An antibody Fv against a DUF2188 domain from Bhargavaea

The surface this antibody covered ran from a charged helix, across neighboring strands, to a proline-rich tail. It belonged to a DUF2188 domain-containing protein from Bhargavaea.

Target: MGKNIHVIPVDDRWGVKAEGESEPSQVVDTQEEAFEIGRELAKQERSELLIHGEDGQIRERNTYGKDPFPPRG

Starting Fv: VH: QVQLQQSGAEVKKPGSSVKVSCKASGGTFSKSAISWVRQAPGQGLEWMGGIILIYGTINYAQKFQGRVTITADESTSTAYMELSSLRSEDTAVYYCAQGYSGGSPGGYWGKGTLVTVSS VL: SYVLTQPPSASGTPGQRVAISCSGSNSKLSYMDVHWYQQLPGAAPKLLIYSDDMRPSGVPDRFSGSNSGTSASLAISRLQSEDEADYYCAASDLIKSITVFGGGTKVTVL

A model of the two together, with the target as the first chain:
Amino acid sequence: MGKNIHVIPVDDRWGVKAEGESEPSQVVDTQEEAFEIGRELAKQERSELLIHGEDGQIRERNTYGKDPFPPRG
Amino acid sequence: QVQLQQSGAEVKKPGSSVKVSCKASGGTFSKSAISWVRQAPGQGLEWMGGIILIYGTINYAQKFQGRVTITADESTSTAYMELSSLRSEDTAVYYCAQGYSGGSPGGYWGKGTLVTVSS
Amino acid sequence: SYVLTQPPSASGTPGQRVAISCSGSNSKLSYMDVHWYQQLPGAAPKLLIYSDDMRPSGVPDRFSGSNSGTSASLAISRLQSEDEADYYCAASDLIKSITVFGGGTKVTVL
């Protein structure tokens, strides 16, 4: 079981952070770059990617597990 | 299995509005995303918009911005798509689809609702 | 507006491999997830491939997908008569939370 990956704003740039870590593992210039890195990590972890807006709130998510169905419950 | 029950076929006049419903069973509605995709007769699939229920995020395809409204009622596990100012080229089967993300239709699809716009 | 282009048709004989391209109007496909749907006559679309190359449970391993960043592809190996259908690519921009469908490809099994 791998950790979920977050794409978060970091000042004027964008960070890729594993859930539970205090700091991003990478900080890059654009949200698209951070998304690409975060997506690859989430695929490797078979986990979720959570995409934050500039306000820091989660606006979108995706799963890179086997089935793209919503969770039960 | 999740089943998506869509409202019945409708015949509408140009200039009117239609509201199609999509009721989810299985108890996962509030943690899911619902997309609306239409298909005109003999034509391809066209994404209209979607809602991510857990985050309340709603997004529309640019083509439909201003004419489409997507809403949801969590107490009835039902999503709605309303298309206004109907024209004959809006004649299509309207599908709802349930998935995990708002930007993707996912793997559960309704059977579609035929909306016919004729004068 | 972003455009996905597919060939209008493709064909093969049973046992052959058929590949369907899905070309983006620019290189931004590298920032999108590509999905593939099969549509049999009179039916709702069925998800075959999600997130470029992931296969849902129950989809045979003879279906595979890829995304090179400017083009995506669906490959059907060991083609079977029941694969005769329309196939659509879809690209999801997960930053904007929007999806665009390609125009569809009719696959004929000869």
């Amino acid at each position: 079981m791998g950790k979920n990956i977050h794409v978060i704003p970091v000042d004027d740039r964008w960070g890729v952070k594993a859930e539970g870590e205090s700091e991003p593992s990478q900080v890059v210039d654009t949200q698209e770059e951070a998304f690409e890195i975060g997506r690859e990590l989430a695929k490797q972890e078979r986990s979720e990617l959570l995409i934050h807006g500039e306000d820091g709130q989660i606006r979108e998510r995706n799963t890179y597990g086997k089935d793209p169905f919503p969770p039960r419950g | 299995q999740v089943q998506l029950q869509q409202s019945g076929a409708e015949v509408k006049k140009p200039g009117s509005s239609v509201k199609v419903s999509c009721k989810a069973s299985g108890g996962t509605f509030s943690k899911s995303a619902i997309s609306w995709v239409r298909q005109a007769p003999g034509q391809g699939l066209e994404w209209m918009g979607g809602i991510i229920l857990i985050y309340g995020t709603i997004n529309y395809a640019q083509k439909f911005q201003g004419r489409v409204t997507i809403t949801a009622d969590e107490s009835t596990s039902t999503a709605y798509m309303e298309l206004s100012s109907l024209r004959s080229e809006d004649t299509a089967v309207y599908y709802c689809a349930q998935g995990y993300s708002g930007g993707s239709p996912g793997g559960y699809w309704g059977k579609g609702t035929l909306v016919t716009v004729s004068s | 507006s972003y455009v996905l282009t597919q060939p209008p048709s493709a064909s093969g004989t049973p046992g052959q491999r058929v590949a369907i391209s899905c070309s983006g109007s620019n290189s931004k496909l590298s920032y999108m997830d590509v999905h593939w749907y099969q549509q049999l006559p009179g039916a709702a679309p069925k998800l075959l491939i999600y997130s470029d190359d992931m296969r849902p449970s129950g989809v045979p391993d003879r279906f595979s997908g890829s995304n090179s960043g400017t083009s995506a592809s669906l490959a059907i190996s060991r083609l079977q008569s029941e694969d005769e259908a329309d196939y659509y690519c879809a690209a999801s921009d997960l930053i904007k939370s929007i999806t665009v469908f390609g125009g569809g490809t009719k696959v004929t099994v000869l």

All structures and outcomes here were computed, and no affinity was measured. H: and L: mark the binder's heavy and light chains, each numbered sequentially, and unprefixed residues are the target's. Each step made swaps in the best design so far, the incumbent.

We began with H:S32Y+L:S30R. H:S32 rested against P70, and the backbone of L:S30 hydrogen-bonded to R39. Once these swaps were in, predicted affinity was higher, and both were kept. The tyrosine covered P70 and P71, while the arginine retained the backbone bond and added a salt bridge to E36. Aromatic rings suit prolines and arginine suits glutamate, so either could have helped.

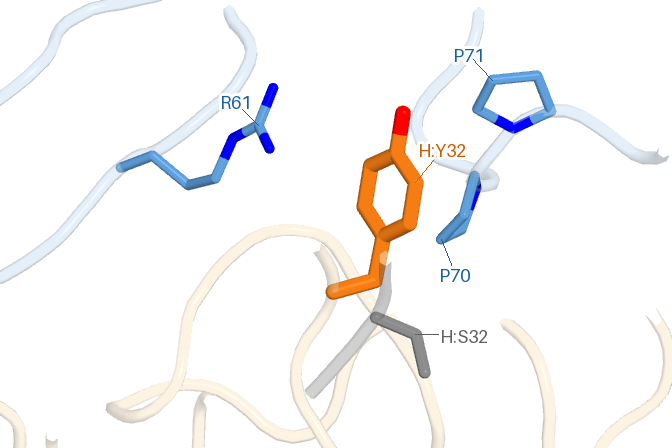
H:S32Y beside R61, P70 and P71, with the old side chain gray, the new one orange and target residues blue. These views use one predicted model apiece and draw its polar contacts as dashes; the text goes by what most predictions agree on, which may be fewer bonds.

Next came H:G99S+H:G102V+H:Y108R+L:D33S. H:G99 grazed P70, the H:G102 backbone bonded to E60, and H:Y108 lay against F69, P70 and R72. L:D33 paired with R39 and hydrogen-bonded to N62 and Y64. The variant was a worse predicted binder than the incumbent. The short L:S33 lost those polar links, and H:R108 covered less of the tail, both plausible costs.

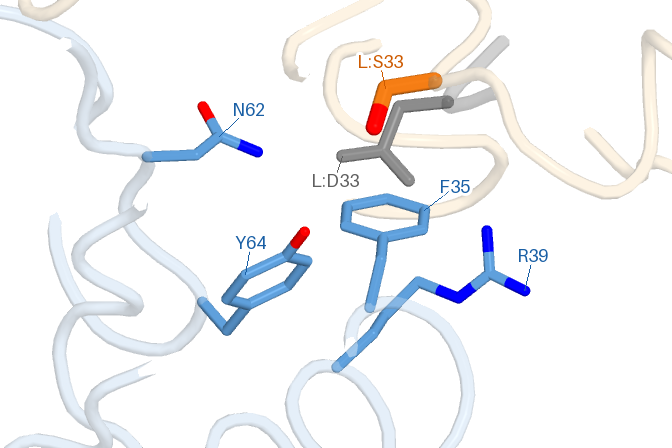
L:D33S with F35, R39, N62 and Y64.

Step three was H:G27F+H:Y108F+L:Y50S+L:D53N. H:G27 brushed G73, H:Y108 bonded to the P70 backbone, L:Y50 touched P68 and bonded to the G65 backbone, and L:D53 paired with K43. The set greatly weakened predicted binding. Only H:F108 held steady contact, and it lacked the hydrogen bond. Losing a ring at P68 and a charge at K43 probably contributed.

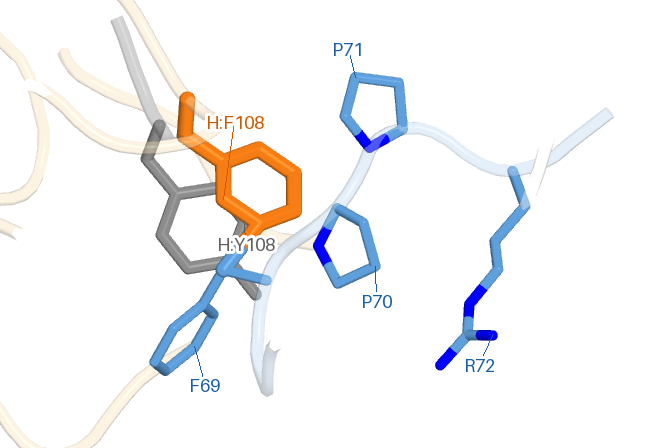
H:Y108F with F69, P70, P71 and R72.

In H:G27D+H:S101V+L:D33N+L:D53N, the swaps replaced the glycine near G73, a serine bonded to E60, and the aspartates facing R39 and K43. With these in place, modelled affinity was far lower. H:D27 found no partner, and valine could not bond to E60. L:N33 still bonded to N62 and Y64, but both salt bridges were gone, suggesting that charge mattered beyond hydrogen bonding.

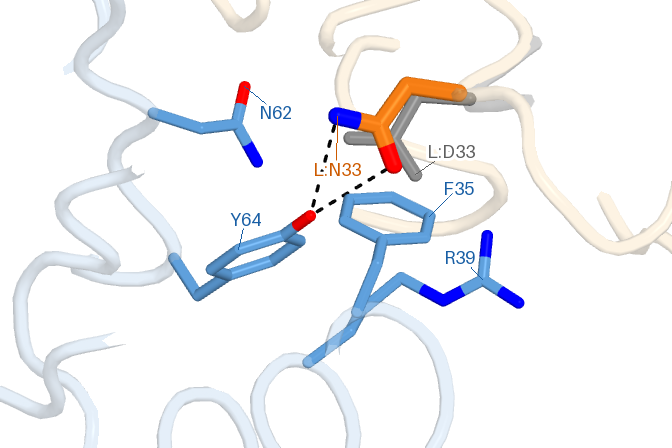
L:D33N with F35, R39, N62 and Y64.

Then came H:G99Y+L:D33N+L:S51R+L:L94F. Besides the glycine near P70 and the aspartate at R39, this changed L:S51, which touched K43, N62 and Y64, and L:L94, which nestled against F35, E60 and N62. The result was a far worse predicted binder. The pose shifted, and H:Y32 left its prolines. L:F94 kept the leucine's partners and H:Y99 bonded to E60, but three larger side chains may have crowded the interface, and the R39 bridge was lost again.

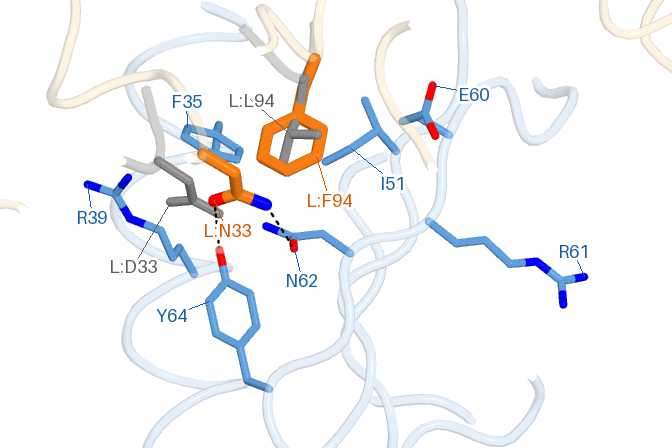
L:L94F and L:D33N with F35, R39, E60, N62 and Y64.

Step six was H:G27R+H:G103A+L:Y31F+L:M54L. H:G27 skimmed G73, the H:G103 backbone bonded to E60, L:Y31 lay along E32 and E36, and L:M54 met Y64. Together the swaps strengthened predicted binding, and all were carried forward. The last three preserved their contacts. H:R27 made a backbone-to-backbone bond with R72, while H:S25 and H:T28 gained bonds to R72 and P71. A firmer hold on the tail was one possible reason, though no swap was isolated.

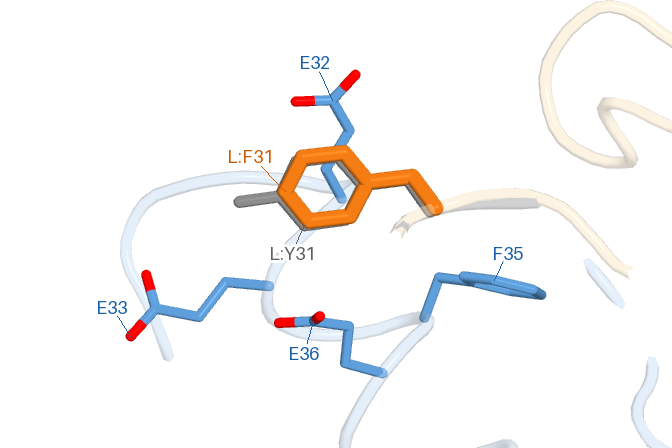
L:Y31F with E32, E33, F35 and E36.

We turned to H:Y32F+H:Q98F. The tyrosine touched R61, P70 and P71, and the glutamine hydrogen-bonded to R72. With both replaced, computed affinity was lower. H:F32 retained only P70, H:F98 had no stable partner, and nearby bonds to the tail vanished. This edge of the site seemed to prefer polar groups.

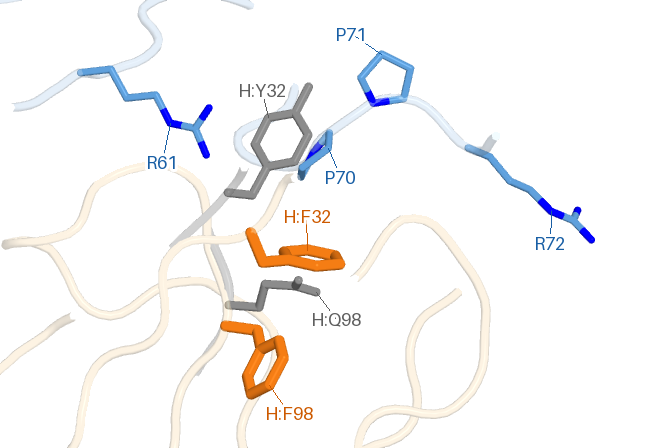
H:Y32F and H:Q98F with R61, P70, P71 and R72.

H:S104T+L:D93N changed two residues with no lasting hold on the target. The variant was predicted to bind about as well as the incumbent, which stayed. Neither new residue engaged the target, probably explaining the tolerance.

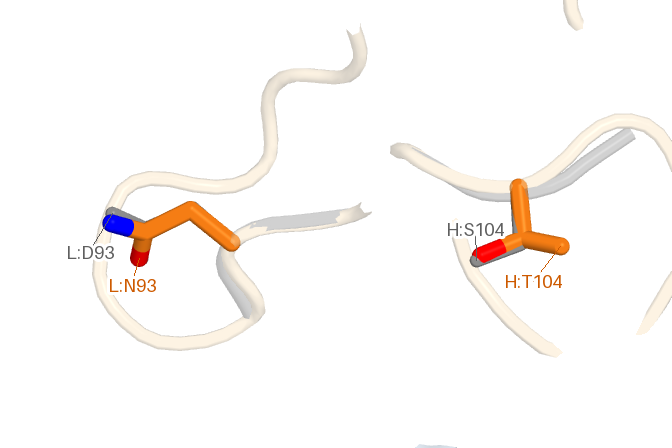
H:S104T and L:D93N, with no target residue close enough to draw.

Step nine was H:Y32F+H:Y55I+H:G102L+L:L54K. H:Y32 covered R61 and the prolines, H:Y55 met I58, H:G102 bonded to E60, and L:L54 leaned on Y64. This greatly weakened modelled binding. H:F32 lost R61, and L:K54 left Y64, perhaps because a charged side chain suited that ring poorly. The other two kept their partners, so the contacts only partly explained the drop.

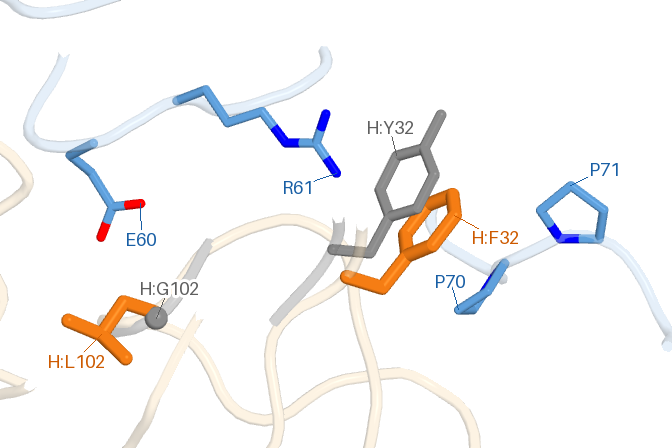
H:Y32F and H:G102L with E60, R61, P70 and P71.

In H:G26S+L:F31Y, the glycine had just reached R72, and the phenylalanine lay against E32 and E36. Afterward, predicted affinity was about the same, and the incumbent stood. The serine made no steady contact, and the tyrosine met the same glutamates, so either ring apparently served.

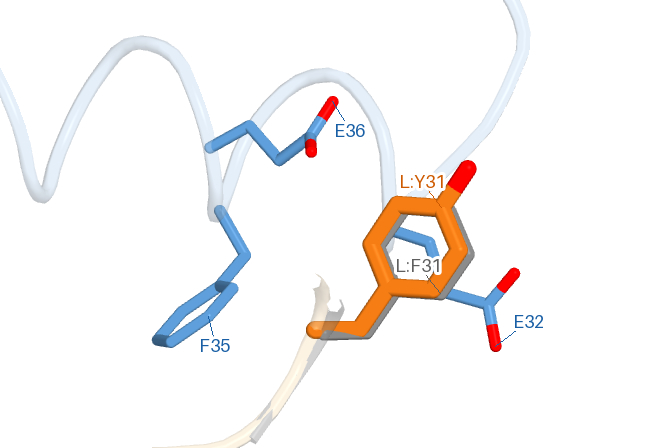
L:F31Y with E32, F35 and E36.

Next was H:R27G+H:Y100S+L:M32Q+L:S97G. H:R27 bonded to R72, H:Y100 spread across E48, R61, T63, K66, P68 and P70, the L:M32 backbone bonded to R39, and L:S97 bonded to E60. This was about as good a predicted binder as the incumbent, and was not adopted. Much contact disappeared, but L:Q32 kept the backbone bond, H:S100 bonded to R61, and H:Y32 reached P68 and F69. Such rearrangement may have compensated, and H:R27 looked dispensable in this company.

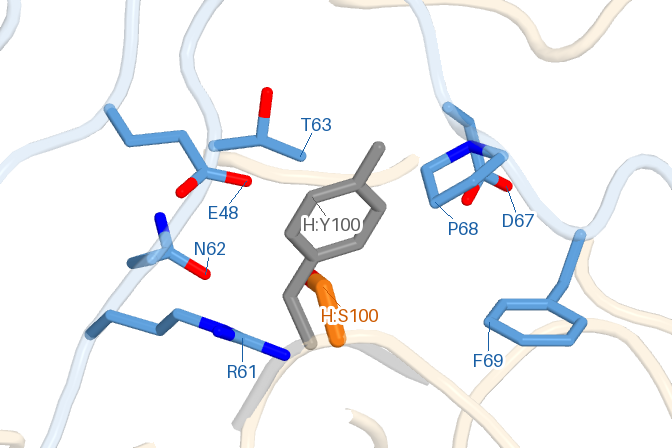
H:Y100S with E48, R61, N62, T63, P68 and F69.

Step twelve was H:Y55M+L:F31R+L:S51K+L:S97N. The old residues touched, respectively, I58, the glutamates E32 and E36, the stretch from N62 to Y64, and E60. The swaps sharply weakened predicted binding. No reliable pose emerged, so contacts could not explain why.

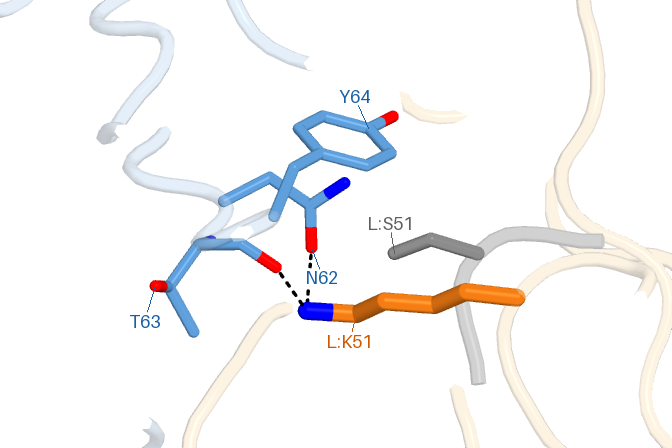
L:S51K with N62, T63 and Y64.

Then came H:T28A+H:G99F+H:Y100G+H:S101T. H:T28 bonded to the P71 backbone, H:G99 grazed P68 and P70, H:Y100 spanned strands and tail, and H:S101 bonded to E60. Once they were swapped, expected affinity was lower. H:F99 and H:G100 both met P68, and H:T101 bonded to the T63 backbone instead of E60. These new contacts apparently failed to replace the old ones.

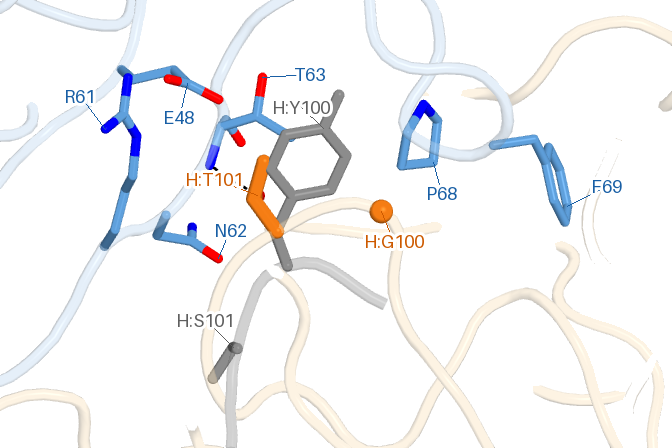
H:Y100G and H:S101T with E48, R61, T63, P68 and F69, the old binder laid onto the new pose.

H:Y32V+H:Y100S+H:S101G+L:L54M replaced the tyrosine over P70 and P71, the tyrosine spanning strands and tail, the serine at E60 and the leucine at Y64. It was a worse modelled binder than the incumbent. The methionine kept Y64, but the valine made only glancing contact and the glycine lost the E60 bond. Since H:Y100S had been tolerated earlier, those losses were likelier causes, perhaps because H:Y32 could no longer compensate.

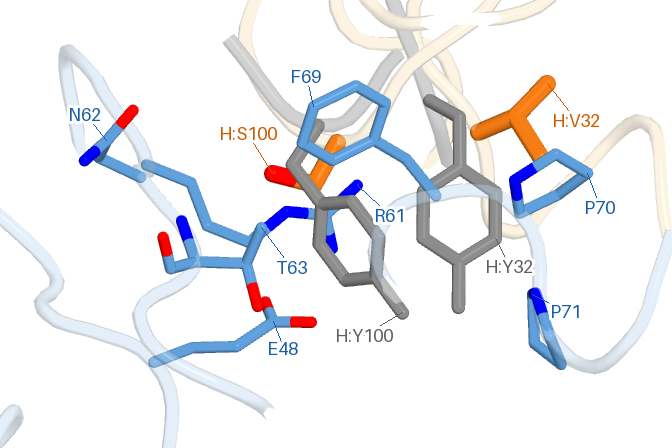
H:Y100S and H:Y32V with E48, R61, T63, P70 and P71.

In H:Y55G+L:S51D, the tyrosine had rested on I58, while the serine had touched Y64 and bonded to N62 and the T63 backbone. The pair greatly weakened predicted binding. Glycine abandoned I58, and aspartate kept N62 and Y64 but lost T63. Missing hydrophobic cover or a charge in a confined spot could each have been responsible.

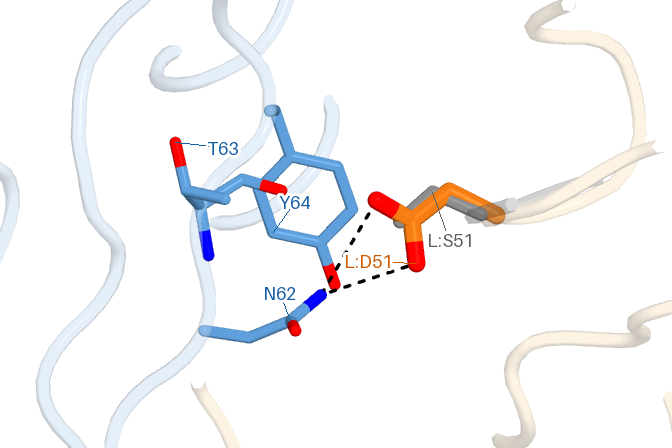
L:S51D with N62, T63 and Y64.

The best design overall was therefore the one from step six, carrying H:G27R+H:S32Y+H:G103A+L:S30R+L:Y31F+L:M54L. It had a confidently modelled interface and was predicted to bind better than the start.

Final Fv: VH: QVQLQQSGAEVKKPGSSVKVSCKASGRTFSKYAISWVRQAPGQGLEWMGGIILIYGTINYAQKFQGRVTITADESTSTAYMELSSLRSEDTAVYYCAQGYSGASPGGYWGKGTLVTVSS VL: SYVLTQPPSASGTPGQRVAISCSGSNSKLRFMDVHWYQQLPGAAPKLLIYSDDLRPSGVPDRFSGSNSGTSASLAISRLQSEDEADYYCAASDLIKSITVFGGGTKVTVL

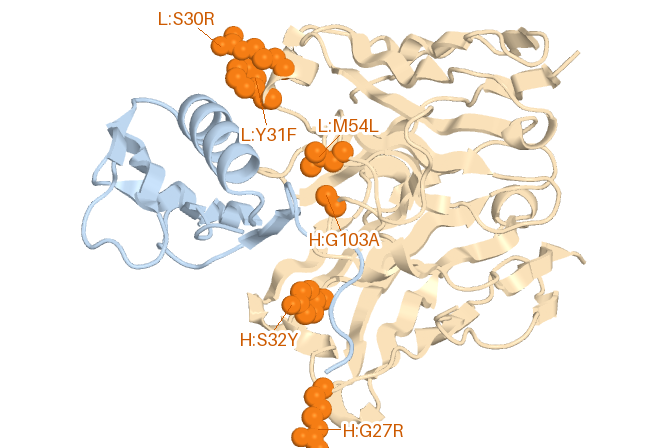
The final complex, with the target pale blue, the binder pale orange and changed side chains as orange spheres.

What did this target want? Swaps always came in groups, so each preference remained an inference. The predictions favored complementary charges along the helix: L:R30 for E36, L:D33 for R39, and L:D52 and L:D53 for K43. They favored tyrosines at H:32, H:108 and L:50 along the tail and at H:55 against I58, with either phenylalanine or tyrosine at L:31 and a hydrophobic L:54 against Y64. At the strands, they favored small hydrogen-bonding serines at H:101 and L:51. H:27 and H:100 were more negotiable than their contacts implied. The changes to avoid were those that recurred in weaker predicted binders: neutralizing L:D33 or L:D53, charging L:51, enlarging H:G99 or H:G102, and replacing H:Y32 or H:Y55.